The binder covered a largely hydrophobic strand of its target, a rhodanese domain-containing protein from Gemmatimonadota, along with the surrounding loops and parts of nearby helices.

Target sequence: MKRAGCEVLLDIREKMEPRPVGVPDDIEAAGLEYINIPVGHARGSDATLARIRETVKQLVDKKRKAFFYCSSGNRVGASLIPYLMLDQGFEQEDAVNTAMRCGMRSAELMEWALDYVKRQTAST

Starting minibinder, 76 residues: SEDEDEALVELLFRIVESAAREDENGDFEFDFNLIVVDEDGGNKIFVFKFSVNKGDFDEDEIKEALREFAKALRDA

A model of the two together, with the target as the first chain:
Amino acid sequence: MKRAGCEVLLDIREKMEPRPVGVPDDIEAAGLEYINIPVGHARGSDATLARIRETVKQLVDKKRKAFFYCSSGNRVGASLIPYLMLDQGFEQEDAVNTAMRCGMRSAELMEWALDYVKRQTAST
Amino acid sequence: SEDEDEALVELLFRIVESAAREDENGDFEFDFNLIVVDEDGGNKIFVFKFSVNKGDFDEDEIKEALREFAKALRDA
Repeated sequence: MKRAGCEVLLDIREKMEPRPVGVPDDIEAAGLEYINIPVGHARGSDATLARIRETVKQLVDKKRKAFFYCSSGNRVGASLIPYLMLDQGFEQEDAVNTAMRCGMRSAELMEWALDYVKRQTAST
Repeated sequence: SEDEDEALVELLFRIVESAAREDENGDFEFDFNLIVVDEDGGNKIFVFKFSVNKGDFDEDEIKEALREFAKALRDA
């Protein structure tokens, strides 16, 4: 059975950022799942990164195509690094390059993600 | 090239249009796309990115980029 397009919209913008009238109701009415995990423009918590990492892992494990977005890609790129490094075994350089292709340009957000990865790998 | 792709393009365009209007008064970039796409036995992250400067916002150009994205997503 063929599926059209994506099944999930993963929106990592903050709740105060404006949405079009009718969103997320219009997304769900189109048969898509809408998930919001708010990420700011500065360093956030480990819990936020852990939630995004787990969400991405679940989407991949269940083979669900997803549109993962923010505004400029800074937040998407940075928040993807933990999944790439911890769950897919990317070297740091490769994960950072992928994040930059997604639109990451913020050193602060990059350091947030890399520090999280270092803490996860040093926890014993 | 499917009617379903065009419906996705319209929805994504509304999101892009909204996000572009949320940004600063000069320059804005919008990158949507990190589609988590899994092929047999592996994990793939299909990335689609474009940027729009103020004054270059063109609905037809953006929708054409979104159609290319929808086609690539379907082929993945």

The binder's second strand made backbone hydrogen bonds with target F68 and S71, while both its helices leaned on target F67. All structures and binding effects here were computed, so however plausible, they remain unmeasured. Each variant was compared with the reference, meaning the best design up to that point.

## Variant 1: positions 18 and 31

The swaps were S to T at position 18, beside target P20, and D to R at position 31, whose backbone paired with target S71. Together they strengthened predicted binding and became the reference. T18 spread across target P18, R19 and P20, while R31 added a hydrogen bond to the backbone of target S72. Either gain may have outweighed placing R31 near positively charged target R105.

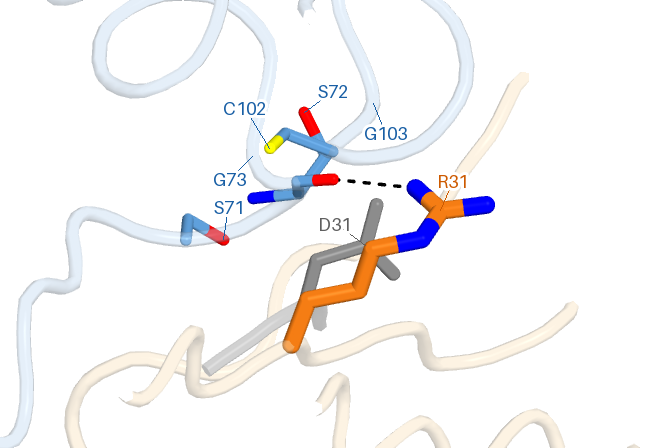
D to R at position 31 near target S71, S72 and G103, with the old side chain gray, the new one orange and target residues blue. The close-ups each come from a single predicted structure, whose polar contacts are dashed; the description keeps to bonds found in a majority of the models.

## Variant 2: positions 8 and 76

L to N at position 8 came with A to Q at position 76. The leucine had grazed target A4 and L32, and the alanine target K65. Adding these swaps was expected to make binding weaker. No reliable pose emerged, so contacts could not explain the loss.

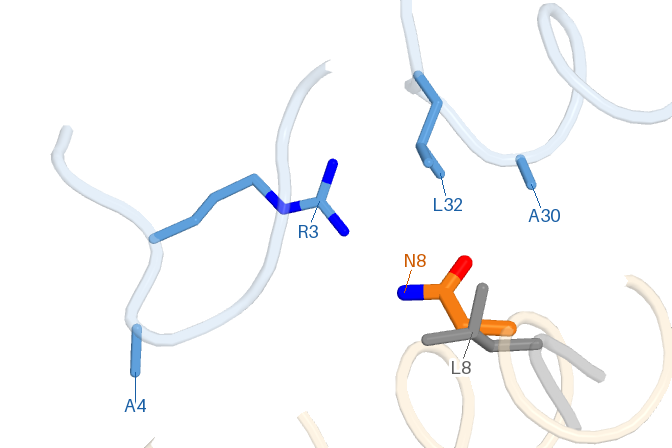
L to N at position 8, near target A4 and L32.

## Variant 3: positions 21 and 30

R to Y at position 21 replaced a salt-bridge partner of target E17, and F to K at position 30 replaced a ring lying against target Y69 and S71. According to the structural model, the pair decreased binding. The binder's placement became uncertain, and losing either interaction could have been responsible.

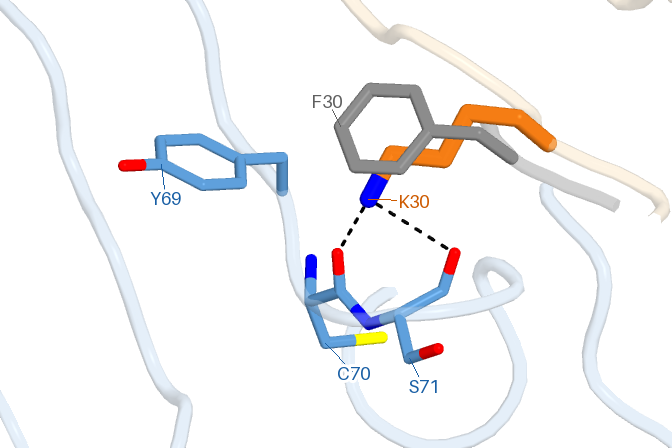
F to K at position 30, beside target Y69 and S71.

## Variant 4: positions 34 and 36

On the second strand, L to A at position 34 and V to F at position 36 changed two neighbours of target K65. With both introduced, the prediction showed tighter binding, and both were kept. A34 only brushed target A66, F36 rested against target K65, and binder I35 gained contact with target L80. Redistributing bulk may have seated the strand better.

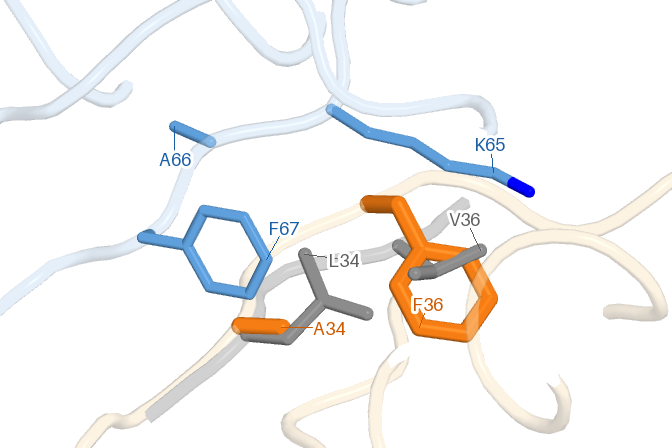
L to A at position 34 and V to F at position 36, by target K65 and A66.

## Variant 5: position 73

L to I at position 73 altered a second-helix residue touching target K65 and F67. Carrying it, the binder formed a modelled interaction that roughly matched the reference's, so leucine stayed. Isoleucine contacted target G5, C6 and F67 and kept the backbone hydrogen bond to target K65, suggesting that either shape fitted.

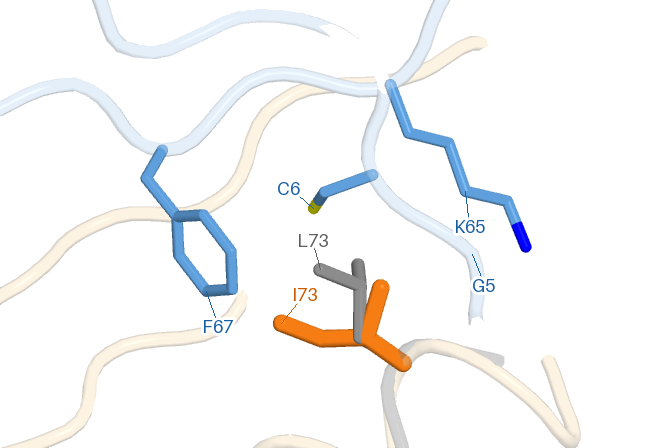
L to I at position 73, among target G5, C6, K65 and F67.

## Variant 6: positions 18 and 19

T to S at position 18, against target P18 through P20, accompanied A to K at position 19, which had touched target R13 and hydrogen-bonded through its backbone to target S71. The pair weakened predicted binding. S18 retained only target P20, and K19 lost both the R13 contact and the bond. Lysine may have been too long or too positive, though the missing threonine methyl could also have mattered.

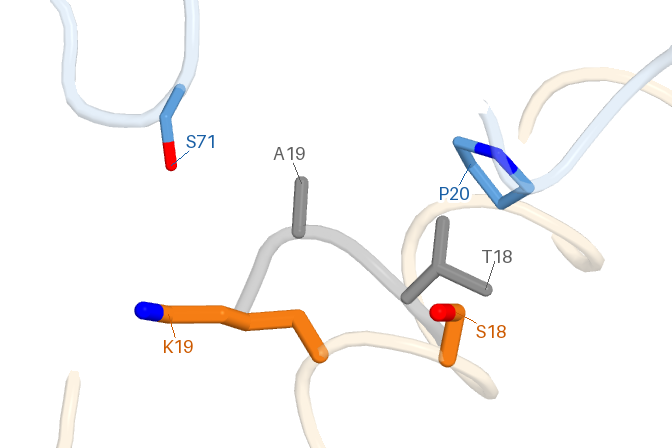
T to S at position 18 and A to K at position 19 near target P20 and S71, with the old binder overlaid on the new pose.

## Variant 7: position 19

A to E at position 19 put an acid where alanine had met target R13 and S71. Adding it made computed binding weaker. E19 formed a salt bridge with target R13 and hydrogen bonds to target Y69 and S71, but binder R21 lost its bonds to target E17 and S71. Accommodating a larger, charged group probably cost more than the new bonds repaid.

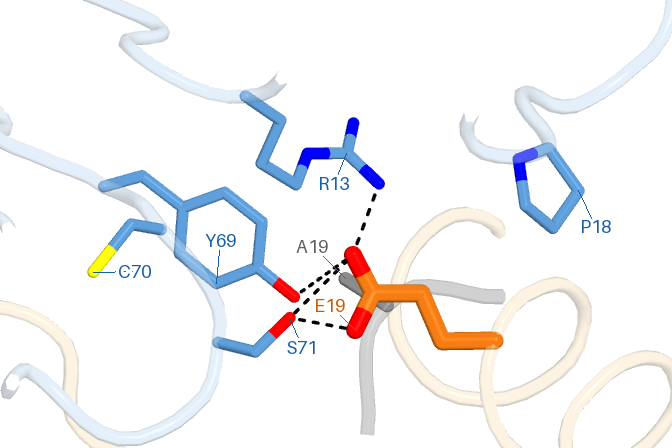
A to E at position 19, with target R13, Y69 and S71.

## Variant 8: positions 8 and 21

L to K at position 8 changed a contact with target R3, A4 and F67, while R to E at position 21 reversed the charge facing target E17. According to the model, binding decreased sharply, with no dependable pose. Plausibly, lysine suited the hydrophobic contact poorly, or glutamate repelled target E17.

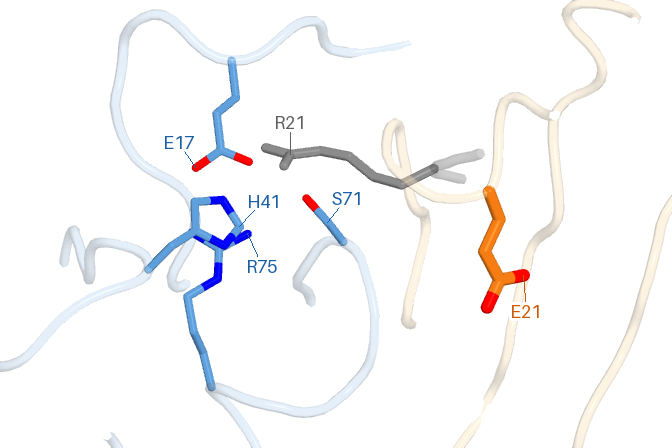
R to E at position 21, near target E17, H41 and R75.

## Variant 9: positions 14 and 76

R to V at position 14 was paired with A to K at position 76. The arginine had engaged target P20, V21 and D26, while the alanine skimmed target K65. Introducing both gave much looser predicted binding and no trustworthy pose. Lost arginine contacts or repulsion from target K65 could explain it.

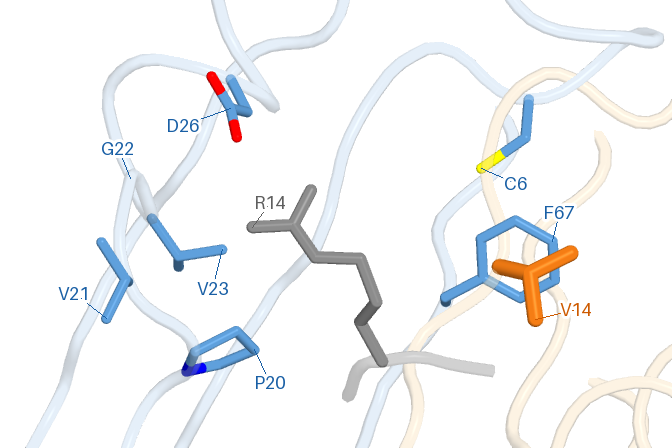
R to V at position 14 near target P20, V21 and D26, with the variant overlaid on the earlier pose.

## Variant 10: positions 30 and 31

F to V at position 30 shrank a residue against target Y69 and S71, and R to K at position 31 replaced a hydrogen-bond donor to target S72. Carrying both, the binder formed a weaker modelled interaction than the reference. V30 hardly reached target S71, and K31 kept the backbone pairing but lost the S72 bond. Either side chain may have lacked the necessary reach.

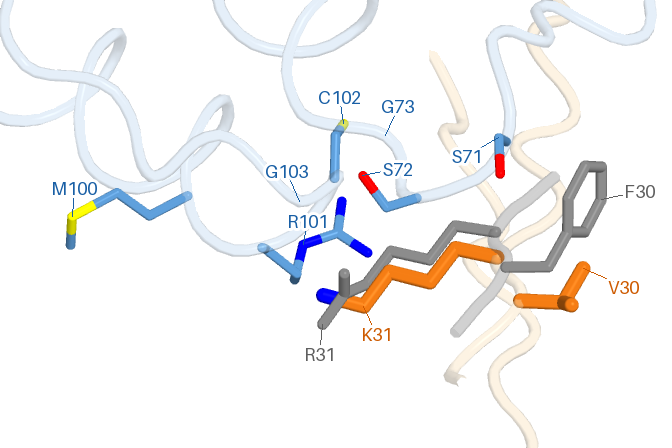
F to V at position 30 and R to K at position 31, by target S71, S72 and G103.

## Variant 11: positions 14 and 36

R to Y at position 14, facing target V21 and D26, came with F to Y at position 36, against target K65. These swaps weakened predicted binding. Y14 kept only the contact with target P20, whereas Y36 still met target K65. The lost polar bonds were one possible cause, but the added hydroxyl at 36 could not be excluded.

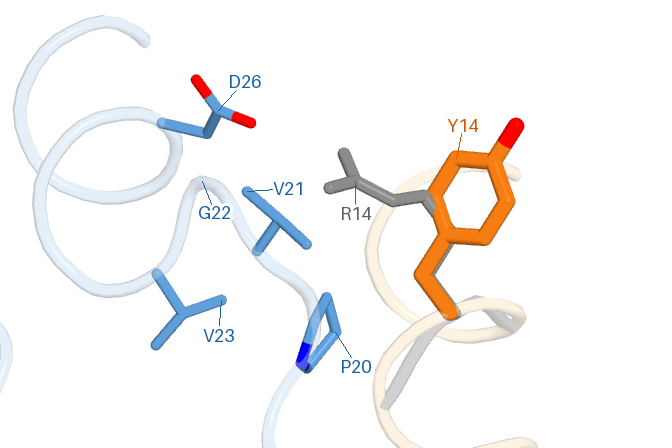
R to Y at position 14, beside target P20, V21 and D26.

## Variant 12: position 43

N to L at position 43 replaced a third-strand residue hydrogen-bonded to target Y83 and Q88. Adding it was expected to make binding tighter, and it joined the reference. Leucine settled against target Q88 and F90, suggesting that this partly aromatic patch rewarded nonpolar contact more than the amide's hydrogen bonds.

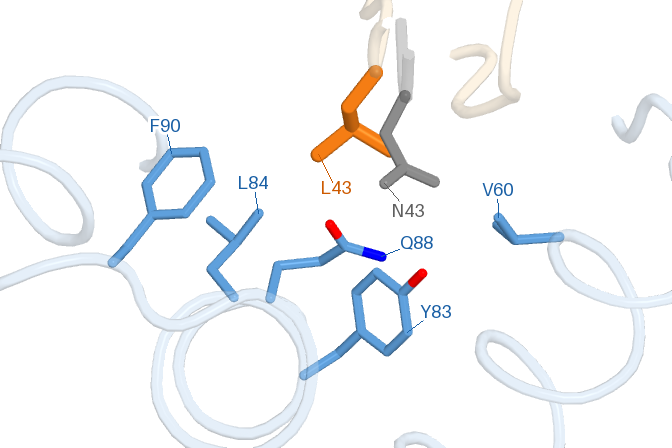
N to L at position 43, among target Y83, Q88 and F90.

## Variant 13: positions 32 and 74

F to L at position 32, over target F67 and Y69, accompanied R to A at position 74, which had bonded to the backbone of target R3. According to the structural model, binding increased, and both were carried forward. L32 kept both aromatic partners, and A74 met target M1 and A4. New backbone bonds joined binder A74 to target A4 and binder I35 to target A66, so the smaller side chains perhaps allowed a closer approach.

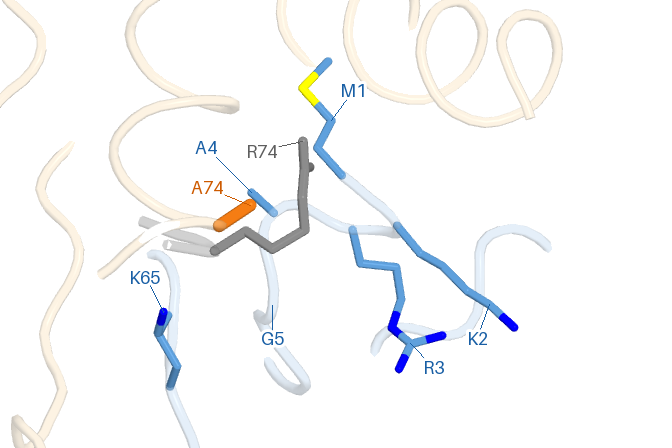
R to A at position 74, near target M1, R3 and A4.

## Variant 14: positions 14 and 19

R to K at position 14, the partner of target D26, was combined with A to E at position 19, beside target R13. With both introduced, the model showed far looser binding. K14 touched only target V21, and although E19 paired with target R13, binder T18 lost target P18 and R19. The glutamate may have displaced this end of the helix.

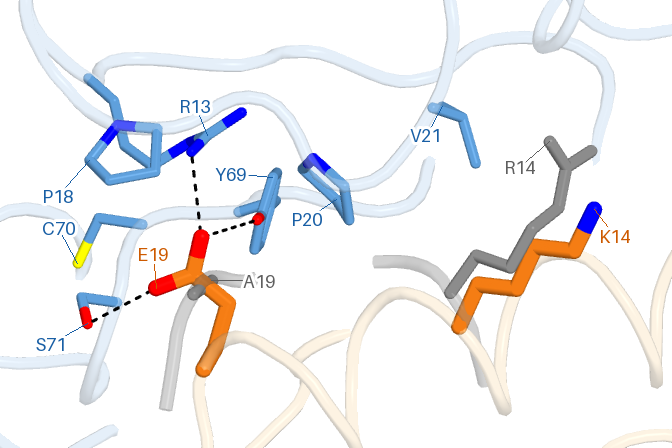
R to K at position 14 and A to E at position 19, with target R13, V21 and Y69.

## Variant 15: positions 8 and 47

L to N at position 8, against target R3, A4 and F67, came with V to T at position 47, just within reach of target R101. Carrying these, the binder formed a much weaker predicted interaction than the reference. N8 lost target F67 and made only glancing contacts, while T47 sat much as valine had. Position 8 seemed the likelier cause, though it was not isolated.

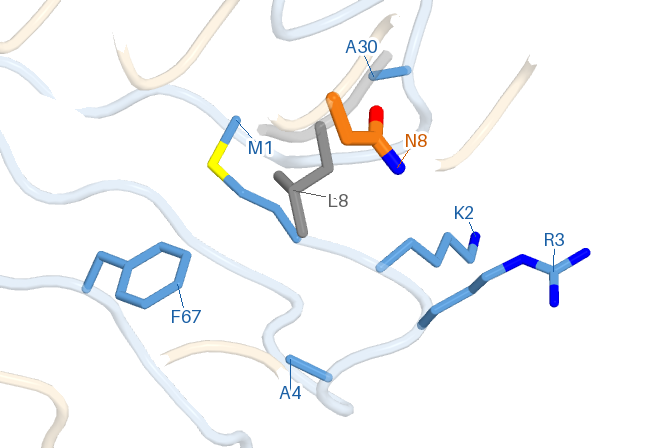
L to N at position 8, near target R3, A4 and F67.

## Variant 16: position 14

On its own, R to K at position 14 replaced the group bonded to target V21 and D26. It left predicted binding essentially unchanged, and arginine stayed. Lysine touched target P20 without either bond, so those bonds appeared dispensable, at least with a long, positive side chain present.

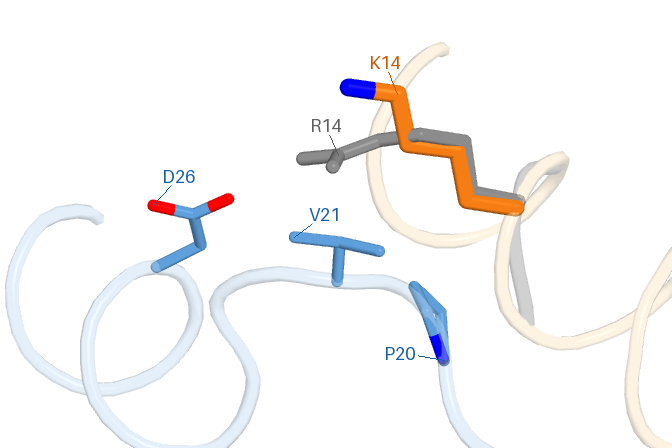
R to K at position 14, beside target P20, V21 and D26.

## Variant 17: position 69

F to W at position 69 enlarged a binder ring that only grazed target F67. Adding it made computed binding weaker. Tryptophan met target F67 more fully, but binder N33 lost its packing against target F68, and binder L73 against target C6. The extra bulk may have pushed these contacts apart.

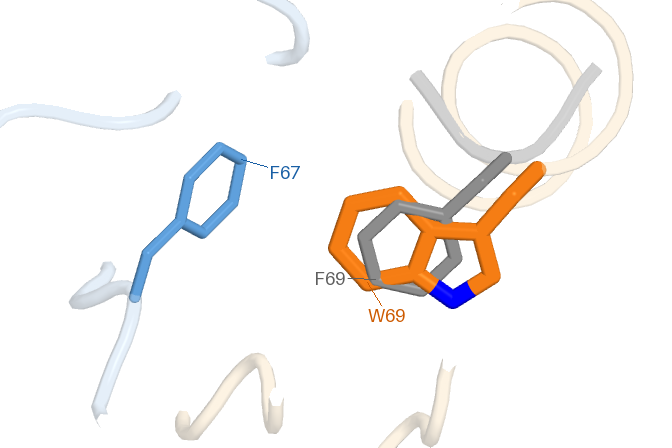
F to W at position 69, next to target F67.

## Variant 18: positions 19 and 73

A to E at position 19, beside target R13 and S71, joined L to I at position 73, against target A4, C6, K65 and F67. According to the model, binding decreased greatly. I73 kept leucine's partners and E19 again paired with target R13, but binder T18 lost target P18 and R19. The earlier single swaps pointed to glutamate as the main liability.

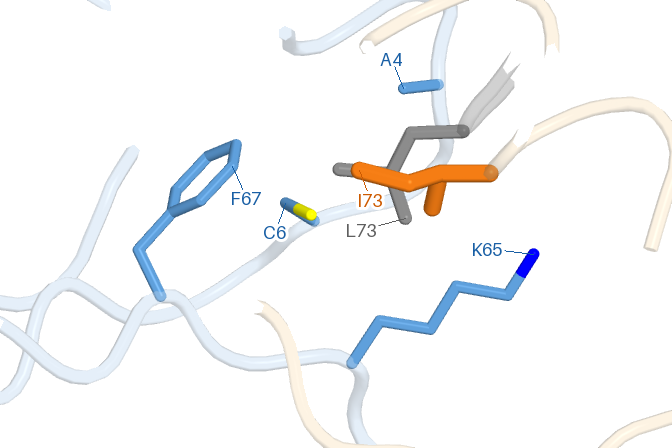
L to I at position 73, among target A4, C6, K65 and F67.

## The best design and what the predictions favored

Variant 13 was best overall, with far better predicted binding than the start. It carried T18, R31, L32, A34, F36, L43 and A74.

Final sequence: SEDEDEALVELLFRIVETAAREDENGDFEFRLNAIFVDEDGGLKIFVFKFSVNKGDFDEDEIKEALREFAKALADA

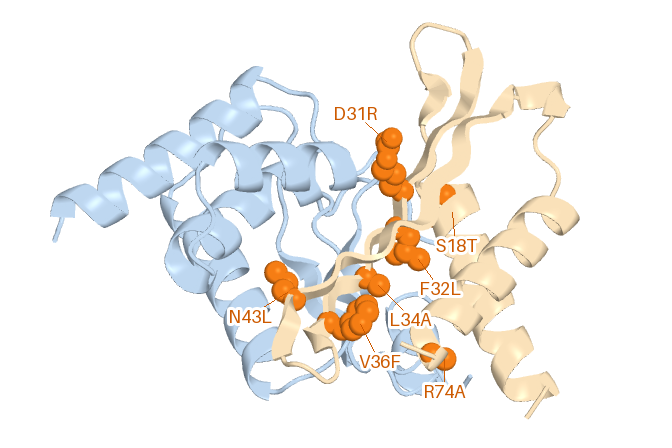
The final complex, with the target pale blue, the binder pale orange and side chains differing from the start as orange spheres.

The predictions favored a binder strand whose backbone at positions 31, 33 and 35 paired with target S71, F68 and A66. Around it, they favored hydrophobic cover for target F67 and Y69 from binder L8, L12, I15, F30, L32 and L73, with isoleucine tolerated at 73. Leucine at 43 was the only gain traced to a single swap, since T18 with R31, A34 with F36, and L32 with A74 arrived as pairs.

The models also preferred a small alanine at binder position 19 and a long, positive residue at 14. They disfavored glutamate at 19, despite its salt bridge, and tryptophan at 69. On the less certain evidence of paired swaps, they also argued against polar residues at 8, lysine at 19, and giving up binder R21 or the ring of binder F30.